Scientist: The target is a DUF6879 domain-containing protein from Actinomycetes.

Target sequence: MTWVNRGEEFAALFTGFRHSMWRWECQGTYHEPGEREPFRQWQEGRPYNGFLDRWLARVRQFRSEGKTLERVRMVTEPPTEYLRWMFTVTPLNVAAGEDIRWISESDARALGEMPEHDFYLFDDARVAIMRFDENGVLGAEVTEDPRVVADHRRWRDRVWSVATAHAESQYATARSP

Starting binder: MTNLRYYTPSQKVVVRFAERFAAKIREAGDDPGTADVAALFRRLETDADVMIYYGASPADLRRLLERLEAAEAEWDRLR

This is the structural model for those sequences.
């Protein structure tokens, strides 16, 4: 595996894929710097979604190029405050063209072995295993090793088959505080 | 177009540059002579947005800005 640092190397993963980007999100809370102030404002009853504007523009660009953007978000039981926030934000991502699905922690466990690490699968052939610290993404371990890719493709197929699309989920009616 | 209130100084510089360059490309319209530079700009713009979202360092953002500046210089030569 090759390590890529947070910054330009990590960002290059998002310009380097040609067809598809798939993500497993399995942490209950994330600490990304770009989300800190918006999360605090949401907690205080003053939601601010402008932090997503540039990412949503990138999503629309990718979709206009025929690329697919898909992910599954695991929900802790009970949901963390971060996840409660994400229930209210996710409609924006979906409207821009991401296919975002949910699975409860107990339902994920019932599938058997699922990884405890977040990952991206790019073009069905490249895995980026995400590593985090208290300041968000530290970097990723990237590989095209067929055995590692096959394991992650199997995990993707397993969870994707049972995860519930946001609009059809119990979380689609979430409200800001 | 972007509300920059919550951006760091390093992030603001990158975003403002990218928005100005994007406007310049739009004003010029489609031109085969600059198509490669326009494609490079789109890649650098995506890099910028991801780097800002994931909290890249001022040093990383400066290196990205240098690439944006080089792309604009090439754009100006080809125009």
């Amino acid at each position: 595996m090759t390590w890529v640092n947070r910054g330009e190397e990590f960002a290059a993963l998002f310009t380097g894929f040609r067809h598809s980007m798939w993500r497993w999100e399995c942490q209950g809370t994330y600490h990304e710097p770009g989300e800190r102030e918006p999360f605090r404002q949401w907690q205080e009853g003053r939601p601010y979604n402008g932090f997503l504007d540039r990412w949503l523009a990138r999503v629309r660009q990718f979709r206009s190029e025929g690329k697919t953007l898909e992910r599954v978000r695991m929900v802790t039981e009970p949901p963390t405050e971060y996840l409660r926030w994400m229930f209210t934000v996710t409609p924006l991502n979906v409207a821009a063209g991401e296919d975002i699905r949910w699975i409860s922690e107990s339902d994920a466990r019932a599938l058997g072995e699922m990884p405890e690490h977040d990952f991206y699968l790019f073009d069905d052939a490249r895995v980026a295993i995400m590593r985090f610290d208290e300041n968000g993404v530290l970097g990723a371990e990237v590989t095209e090793d067929p055995r590692v890719v096959a394991d992650h493709r199997r995990w993707r197929d397993r969870v994707w088959s049972v995860a519930t699309a946001h609009a059809e989920s119990q979380y689609a009616t979430a409200r800001s505080p | 177009m972007t509300n920059l209130r919550y951006y760091t100084p390093s992030q603001k510089v990158v975003v403002r540059f990218a928005e100005r360059f994007a406007a310049k490309i739009r004003e010029a319209g489609d031109d085969p002579g600059t198509a490669d530079v326009a494609a490079l700009f789109r890649r650098l713009e995506t890099d910028a947005d991801v780097m800002i979202y994931y909290g890249a360092s001022p040093a990383d953002l400066r290196r990205l800005l240098e690439r944006l500046e080089a792309a604009e210089a090439e754009w100006d030569r080809l125009r």

Colleague: All structures and binding changes here are computed predictions, unconfirmed by measurement.

Scientist: What does T46W/Y53H/Y54K, in the binder's second helix, do?

Colleague: It is predicted to be very harmful. Originally, Thr46 rests against target Phe14, Thr15, Arg58 and Phe62, while Tyr53 and Tyr54 hydrogen-bond to target Glu35 and Tyr120, respectively. The variant has no reliable placement, and no single mutation can be blamed.

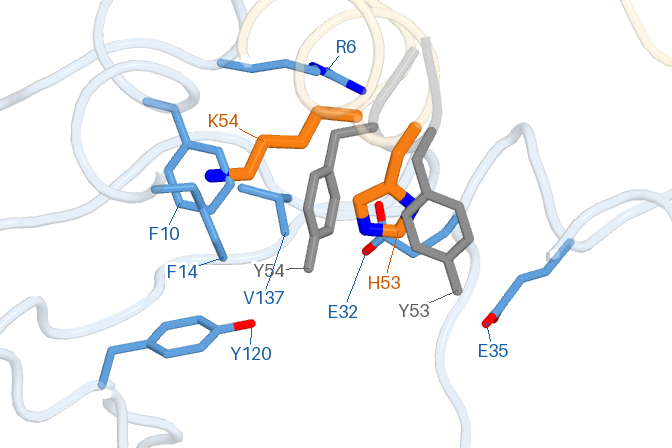
Y54K and Y53H overlaid on the earlier pose, with old side chains gray, new ones orange, and target residues including Phe10, Glu35 and Tyr120 blue. These views use one predicted model apiece and draw its polar contacts as dashes; some don't hold up in repeat predictions, and the text doesn't count them.

Scientist: And T2R, in the opening loop, with Y53Q?

Colleague: Expect a much weaker binder. Thr2 originally touches target Arg54, and Tyr53 lies against target Glu35. Charge repulsion or the missing ring could hurt, but the new pose is too uncertain to tell.

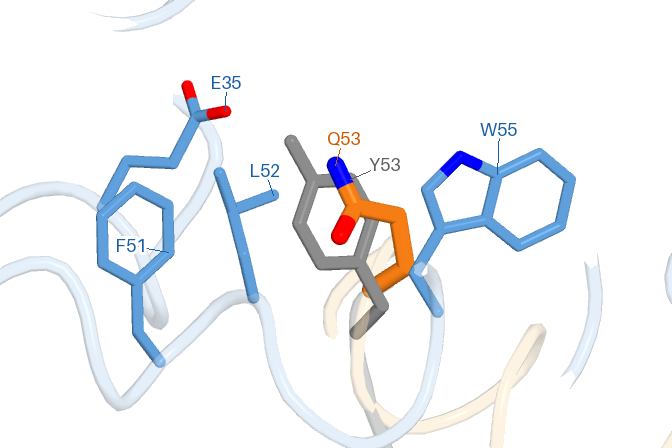
Y53Q with target Glu35, Phe51, Leu52 and Trp55.

Scientist: What about R43A/E45K in the second helix?

Colleague: That pair is predicted to be harmful. Arg43 only grazes target Thr15, but Glu45 forms salt bridges with target Arg54 and Arg58. Neither replacement holds a contact, and the pose changes. Lysine probably suits that positive patch poorly.

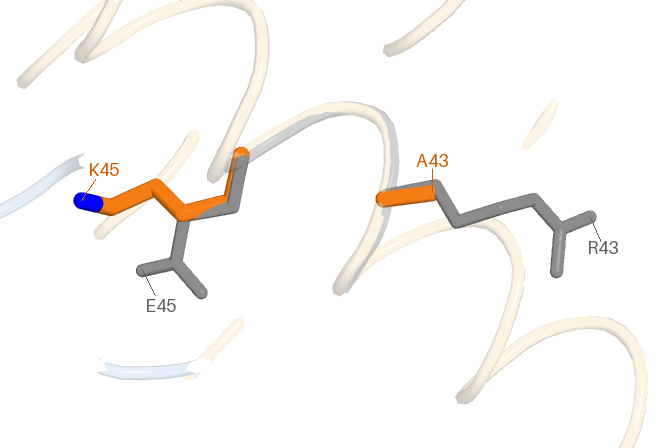
E45K and R43A, with the old binder overlaid on the new pose.

Scientist: Next comes Y6F/D60S, in the opening loop and third helix.

Colleague: This is predicted to be helpful, and replaces the starting design as the incumbent. Phe6 gives up tyrosine's hydrogen bond to target Gln41 but still sits against target Glu37, Gln41 and Tyr48, suggesting the hydroxyl is dispensable. Ser60 drops marginal contacts. Elsewhere, binder Arg5 reaches target Tyr48, while binder Tyr54 loses its hydrogen bond. Neither mutation can take sole credit.

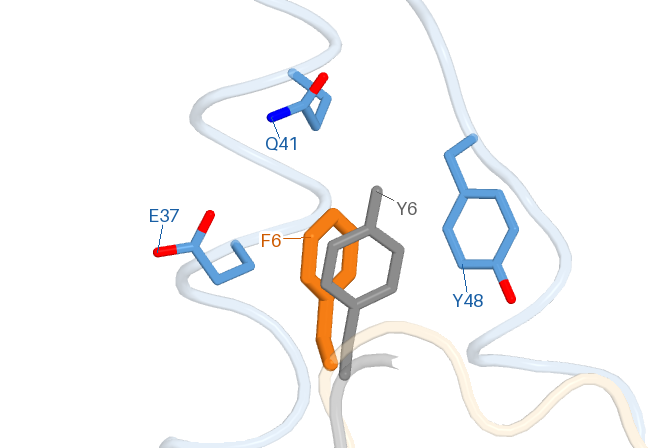
Y6F beside target Glu37, Gln41 and Tyr48.

Scientist: How does F6D/T46I fare on that background?

Colleague: It is expected to be a far weaker binder. Asp6 trades ring packing for a negative charge near target Glu37, and neighboring loop contacts disappear. Ile46 keeps threonine's partners and adds target Phe62, so the loop seems the likelier problem.

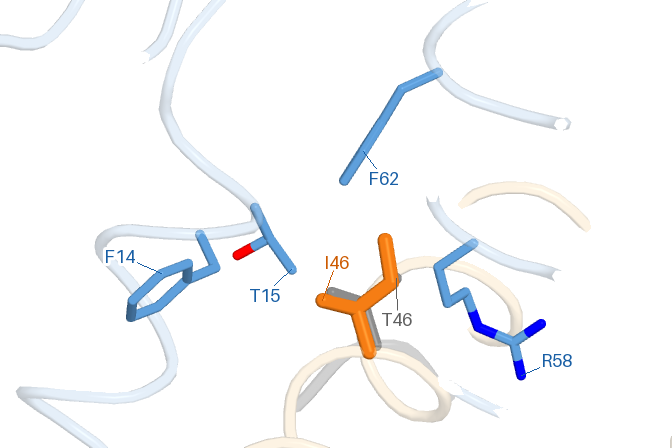
T46I among target Phe14, Thr15, Arg58 and Phe62.

Scientist: And R43S/T46G/Y54F, all in the second helix?

Colleague: Together they are predicted to be very harmful. In the incumbent, Arg43 and Thr46 meet target Thr15, and Tyr54 lies against target Phe10 and Val137. No dependable pose emerges for the variant. Glycine may cost both packing and helix stability, though its effect is not isolated.

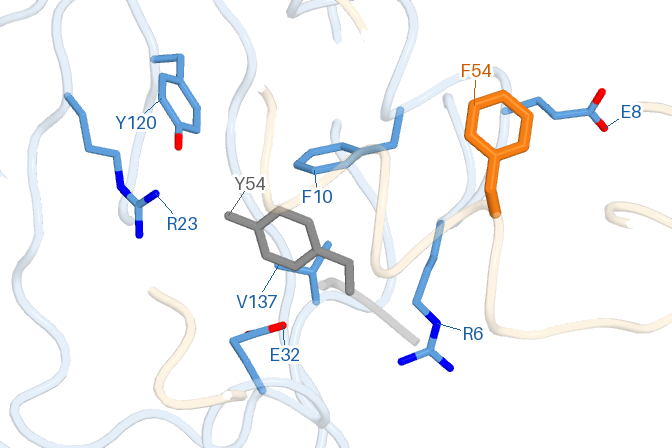
Y54F overlaid on the earlier pose, near target Phe10, Glu32, Tyr120 and Val137.

Scientist: What happens with R5W/F6A in the opening loop?

Colleague: A much weaker binder is expected. Trp5 extends beyond arginine's contact with target Tyr48 to target Glu37 and Gln41, which Ala6 no longer reaches. Apparently a ring next door cannot stand in for Phe6, although binder Tyr53 also loses a backbone hydrogen bond to target Gly34.

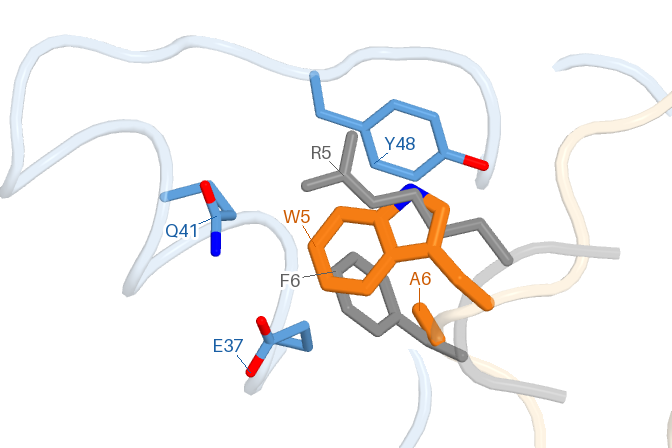
R5W and F6A with target Glu37, Gln41 and Tyr48.

Scientist: How about N3D/R43D, in that loop and the second helix?

Colleague: The pair is predicted to be helpful and is carried forward. Asp3 keeps asparagine's packing against target Tyr48 and adds a hydrogen bond, plausibly because carboxylates are good acceptors. Asp43 still touches target Thr15. Binder Arg67 loses its salt bridge to target Glu8 as binder Arg63 comes into contact there. Either mutation could supply the gain.

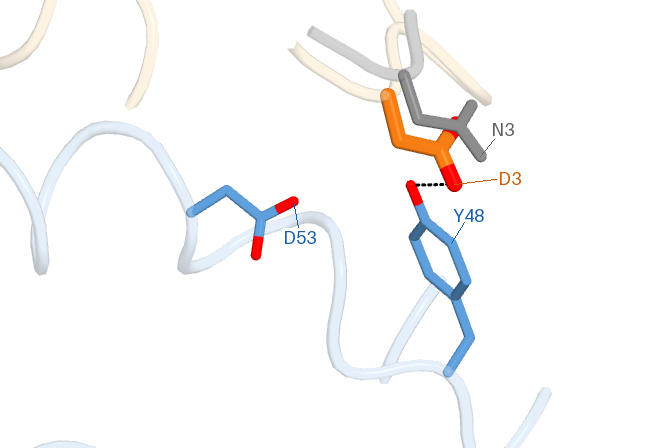
N3D with target Tyr48 and Asp53.

Scientist: Then A39R/D47Q/G55S, along the second helix and the following loop?

Colleague: This is expected to be a stronger binder, and becomes the incumbent. Gln47 retains aspartate's hydrogen bond to target Thr15 and spreads its packing from target Ala11 to Ala12 and Thr15. Ser55 settles against target Pro33, which glycine only brushes. Arg39, like alanine, makes no lasting contact. The added packing may explain the shared benefit.

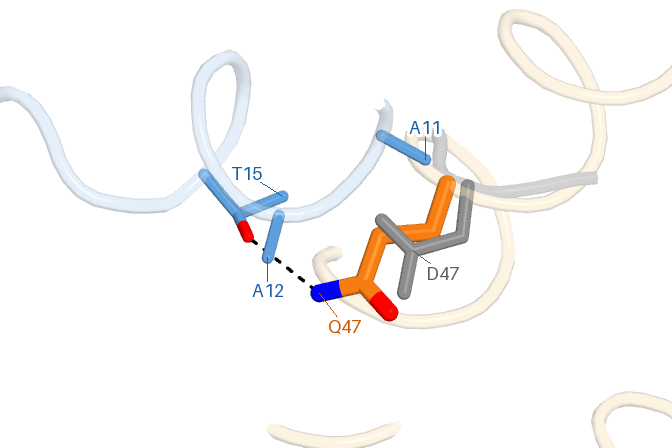
D47Q beside target Ala11, Ala12 and Thr15.

Scientist: What does E19Q/R42I do in the first and second helices?

Colleague: It is predicted to be harmless but no improvement, so the incumbent stays. Gln19 loses a salt bridge to target Arg54, and Ile42 loses one to target Glu65 while still touching target Gln61. Binder Arg39 now pairs with that glutamate, perhaps compensating.

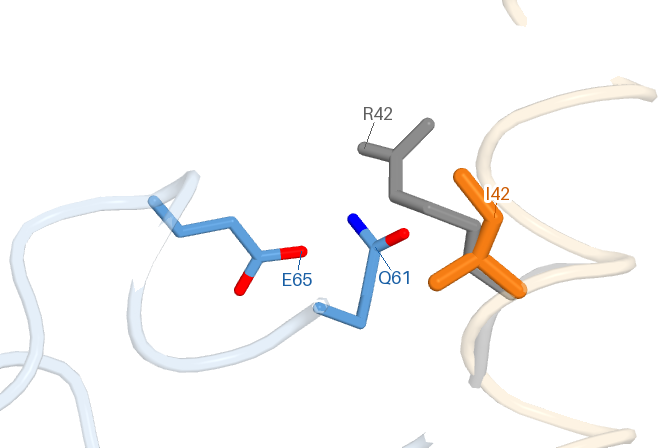
R42I with target Gln61 and Glu65.

Scientist: And D3E/D49E, lengthening acids in the opening loop and second helix?

Colleague: That is predicted to be harmful. Glu3 preserves the contacts with target Tyr48. However, Asp49 forms salt bridges with both target Arg54 and Arg58, whereas Glu49 bridges only Arg54, and binder Glu45 loses its own bridge to that residue. The extra length probably upsets the charge network.

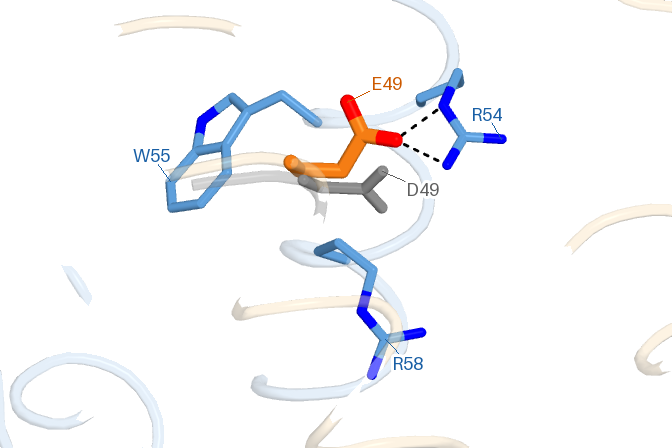
D49E near target Arg54, Trp55 and Arg58.

Scientist: What about T2Q with V15D, in the first helix?

Colleague: The variant is expected to be a far weaker binder. Thr2 and Val15 both lie against target Arg54, with Thr2 also hydrogen-bonding to it. Neither replacement stays in contact, and binder Asp3 lets go of target Tyr48. Simply adding acid near that arginine seems no substitute for fit.

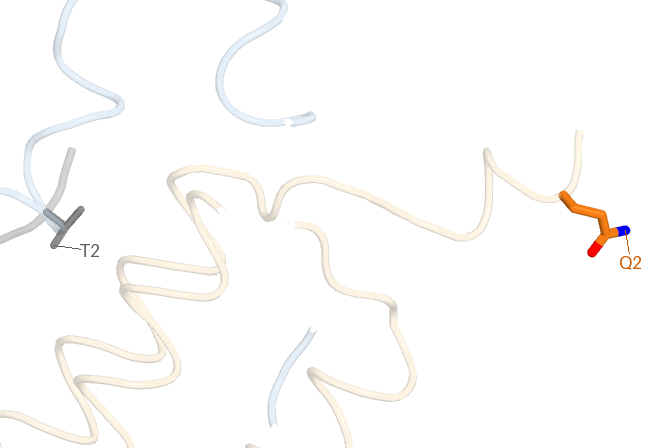
T2Q, with the old binder superimposed on the new pose.

Scientist: How does the round with F6M/T46D/Y54R go?

Colleague: It is predicted to be very harmful. Phe6, Thr46 and Tyr54 normally meet target Tyr48, Phe14 and Phe10, respectively. Burying charges against the phenylalanines would plausibly be costly, but without a trustworthy pose the new contacts are unknown.

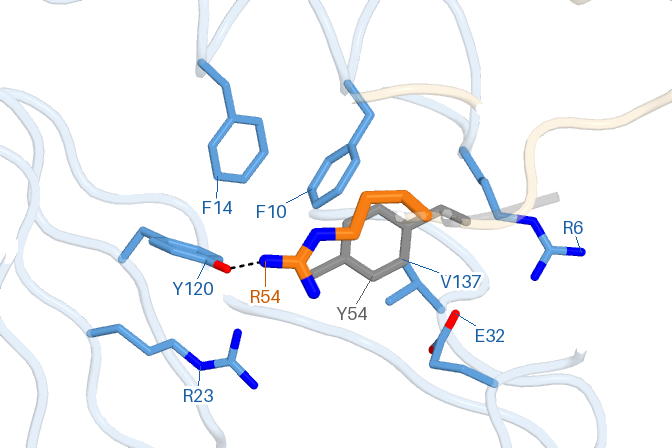
Y54R with target residues including Phe10, Glu32, Tyr120 and Val137.

Scientist: And V50I/R63N, in the second and third helices?

Colleague: These are predicted to be harmless, with binding about level, so the incumbent remains. Ile50 keeps valine's contacts with target Phe10, Ala11 and Phe14 and adds target Trp55. Asn63 forfeits the salt bridge to target Glu8. A gain and a loss may cancel, or both may matter little.

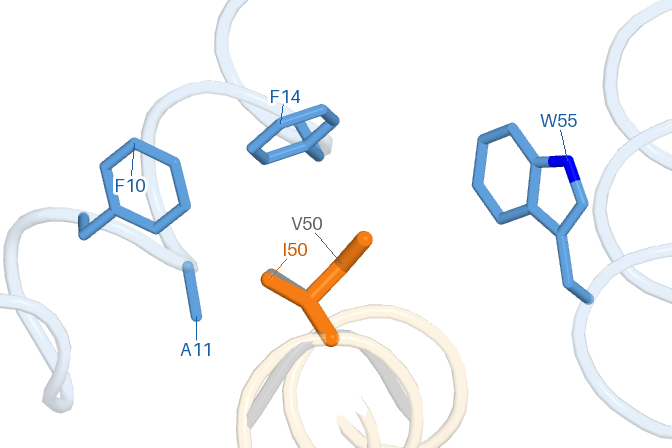
V50I among target Phe10, Ala11, Phe14 and Trp55.

Scientist: What about R42S/R63Y in those same helices?

Colleague: Expect a much weaker binder. Ser42 leaves target Gln61 and Glu65, and Tyr63 touches target Glu8 without arginine's salt bridge. Binder Val50 also slips off target Phe10. Each arginine is replaced without net cost in an earlier round, so losing both, or these particular replacements, may be responsible.

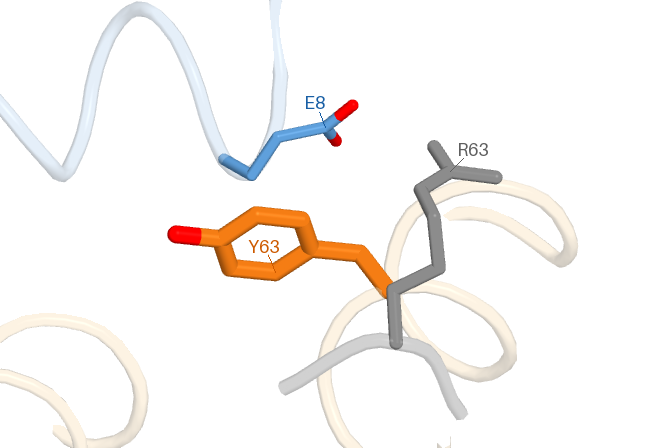
R63Y beside target Glu8.

Scientist: How does D43R/T46I/Q47N fare in the second helix?

Colleague: It is predicted to be very harmful. Arg43 only skims target Thr15, and the shorter Asn47 loses target Ala12 and Thr15, hydrogen bond included. Binder Arg63 also loses its salt bridge. Ile46 keeps threonine's partners, so I suspect the loosened hold on target Thr15, though isoleucine is not cleared.

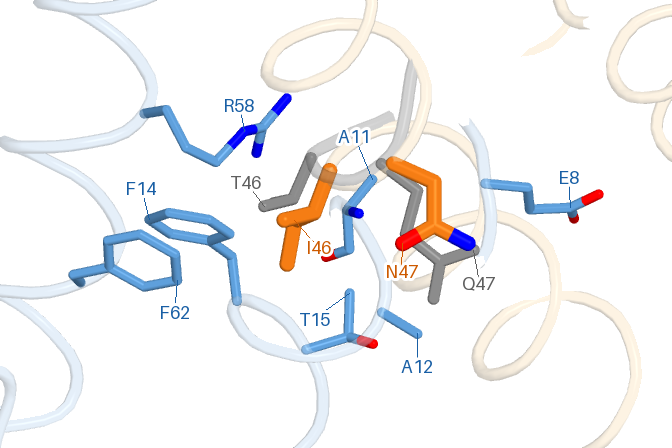
T46I and Q47N with target residues including Ala11, Phe14, Thr15 and Phe62.

Scientist: And E19Q/D49N with A56S, in the loop after the second helix?

Colleague: A far weaker binder is expected. The amides remove charges that pair with target Arg54 and Arg58, while Ala56 has only glancing contacts to lose. The variant cannot be placed reliably. Since E19Q is tolerated alongside R42I, D49N is the leading suspect.

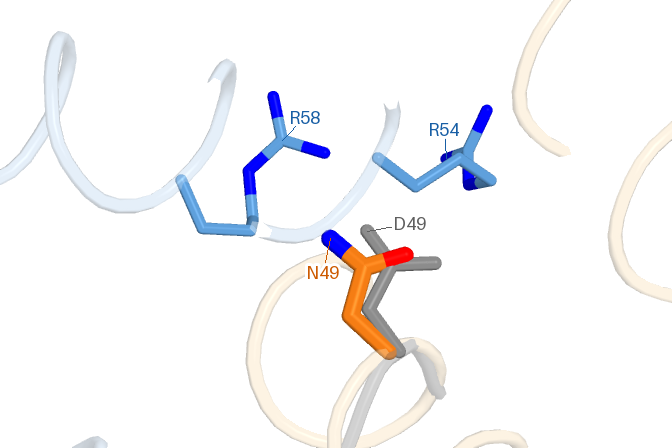
D49N overlaid on the earlier pose, with target Arg54 and Arg58.

Scientist: Which design comes out best overall?

Colleague: The one carrying N3D/Y6F/A39R/R43D/D47Q/G55S/D60S. It is expected to be a much stronger binder than the start, with a confidently modelled interface.

Final binder: MTDLRFYTPSQKVVVRFAERFAAKIREAGDDPGTADVARLFRDLETQADVMIYYSASPASLRRLLERLEAAEAEWDRLR

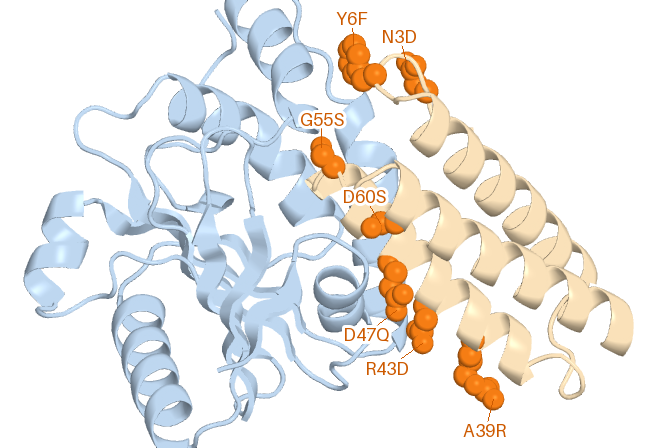
The final complex, with the target pale blue, the binder pale orange and side chains that differ from the start as orange spheres.

Scientist: So what does this target want from a binder?

Colleague: The mutations come in groups, so individual preferences are inferences. The predictions favor acids at binder positions 45 and 49 facing target Arg54 and Arg58, preferably the short aspartate at 49, with binder Thr2 and Val15 packed alongside. In the opening loop, they favor a ring at 6 and a hydrogen-bonding aspartate at 3 against target Tyr48.

Along the binder's second helix, they favor Thr46 and valine or isoleucine at 50 against the target's phenylalanines, Gln47 reaching target Thr15, and tyrosines at 53 and 54. They argue against reversing or neutralizing the central acids, adding charge at 6, 15, 46 or 54, and giving up both Arg42 and Arg63.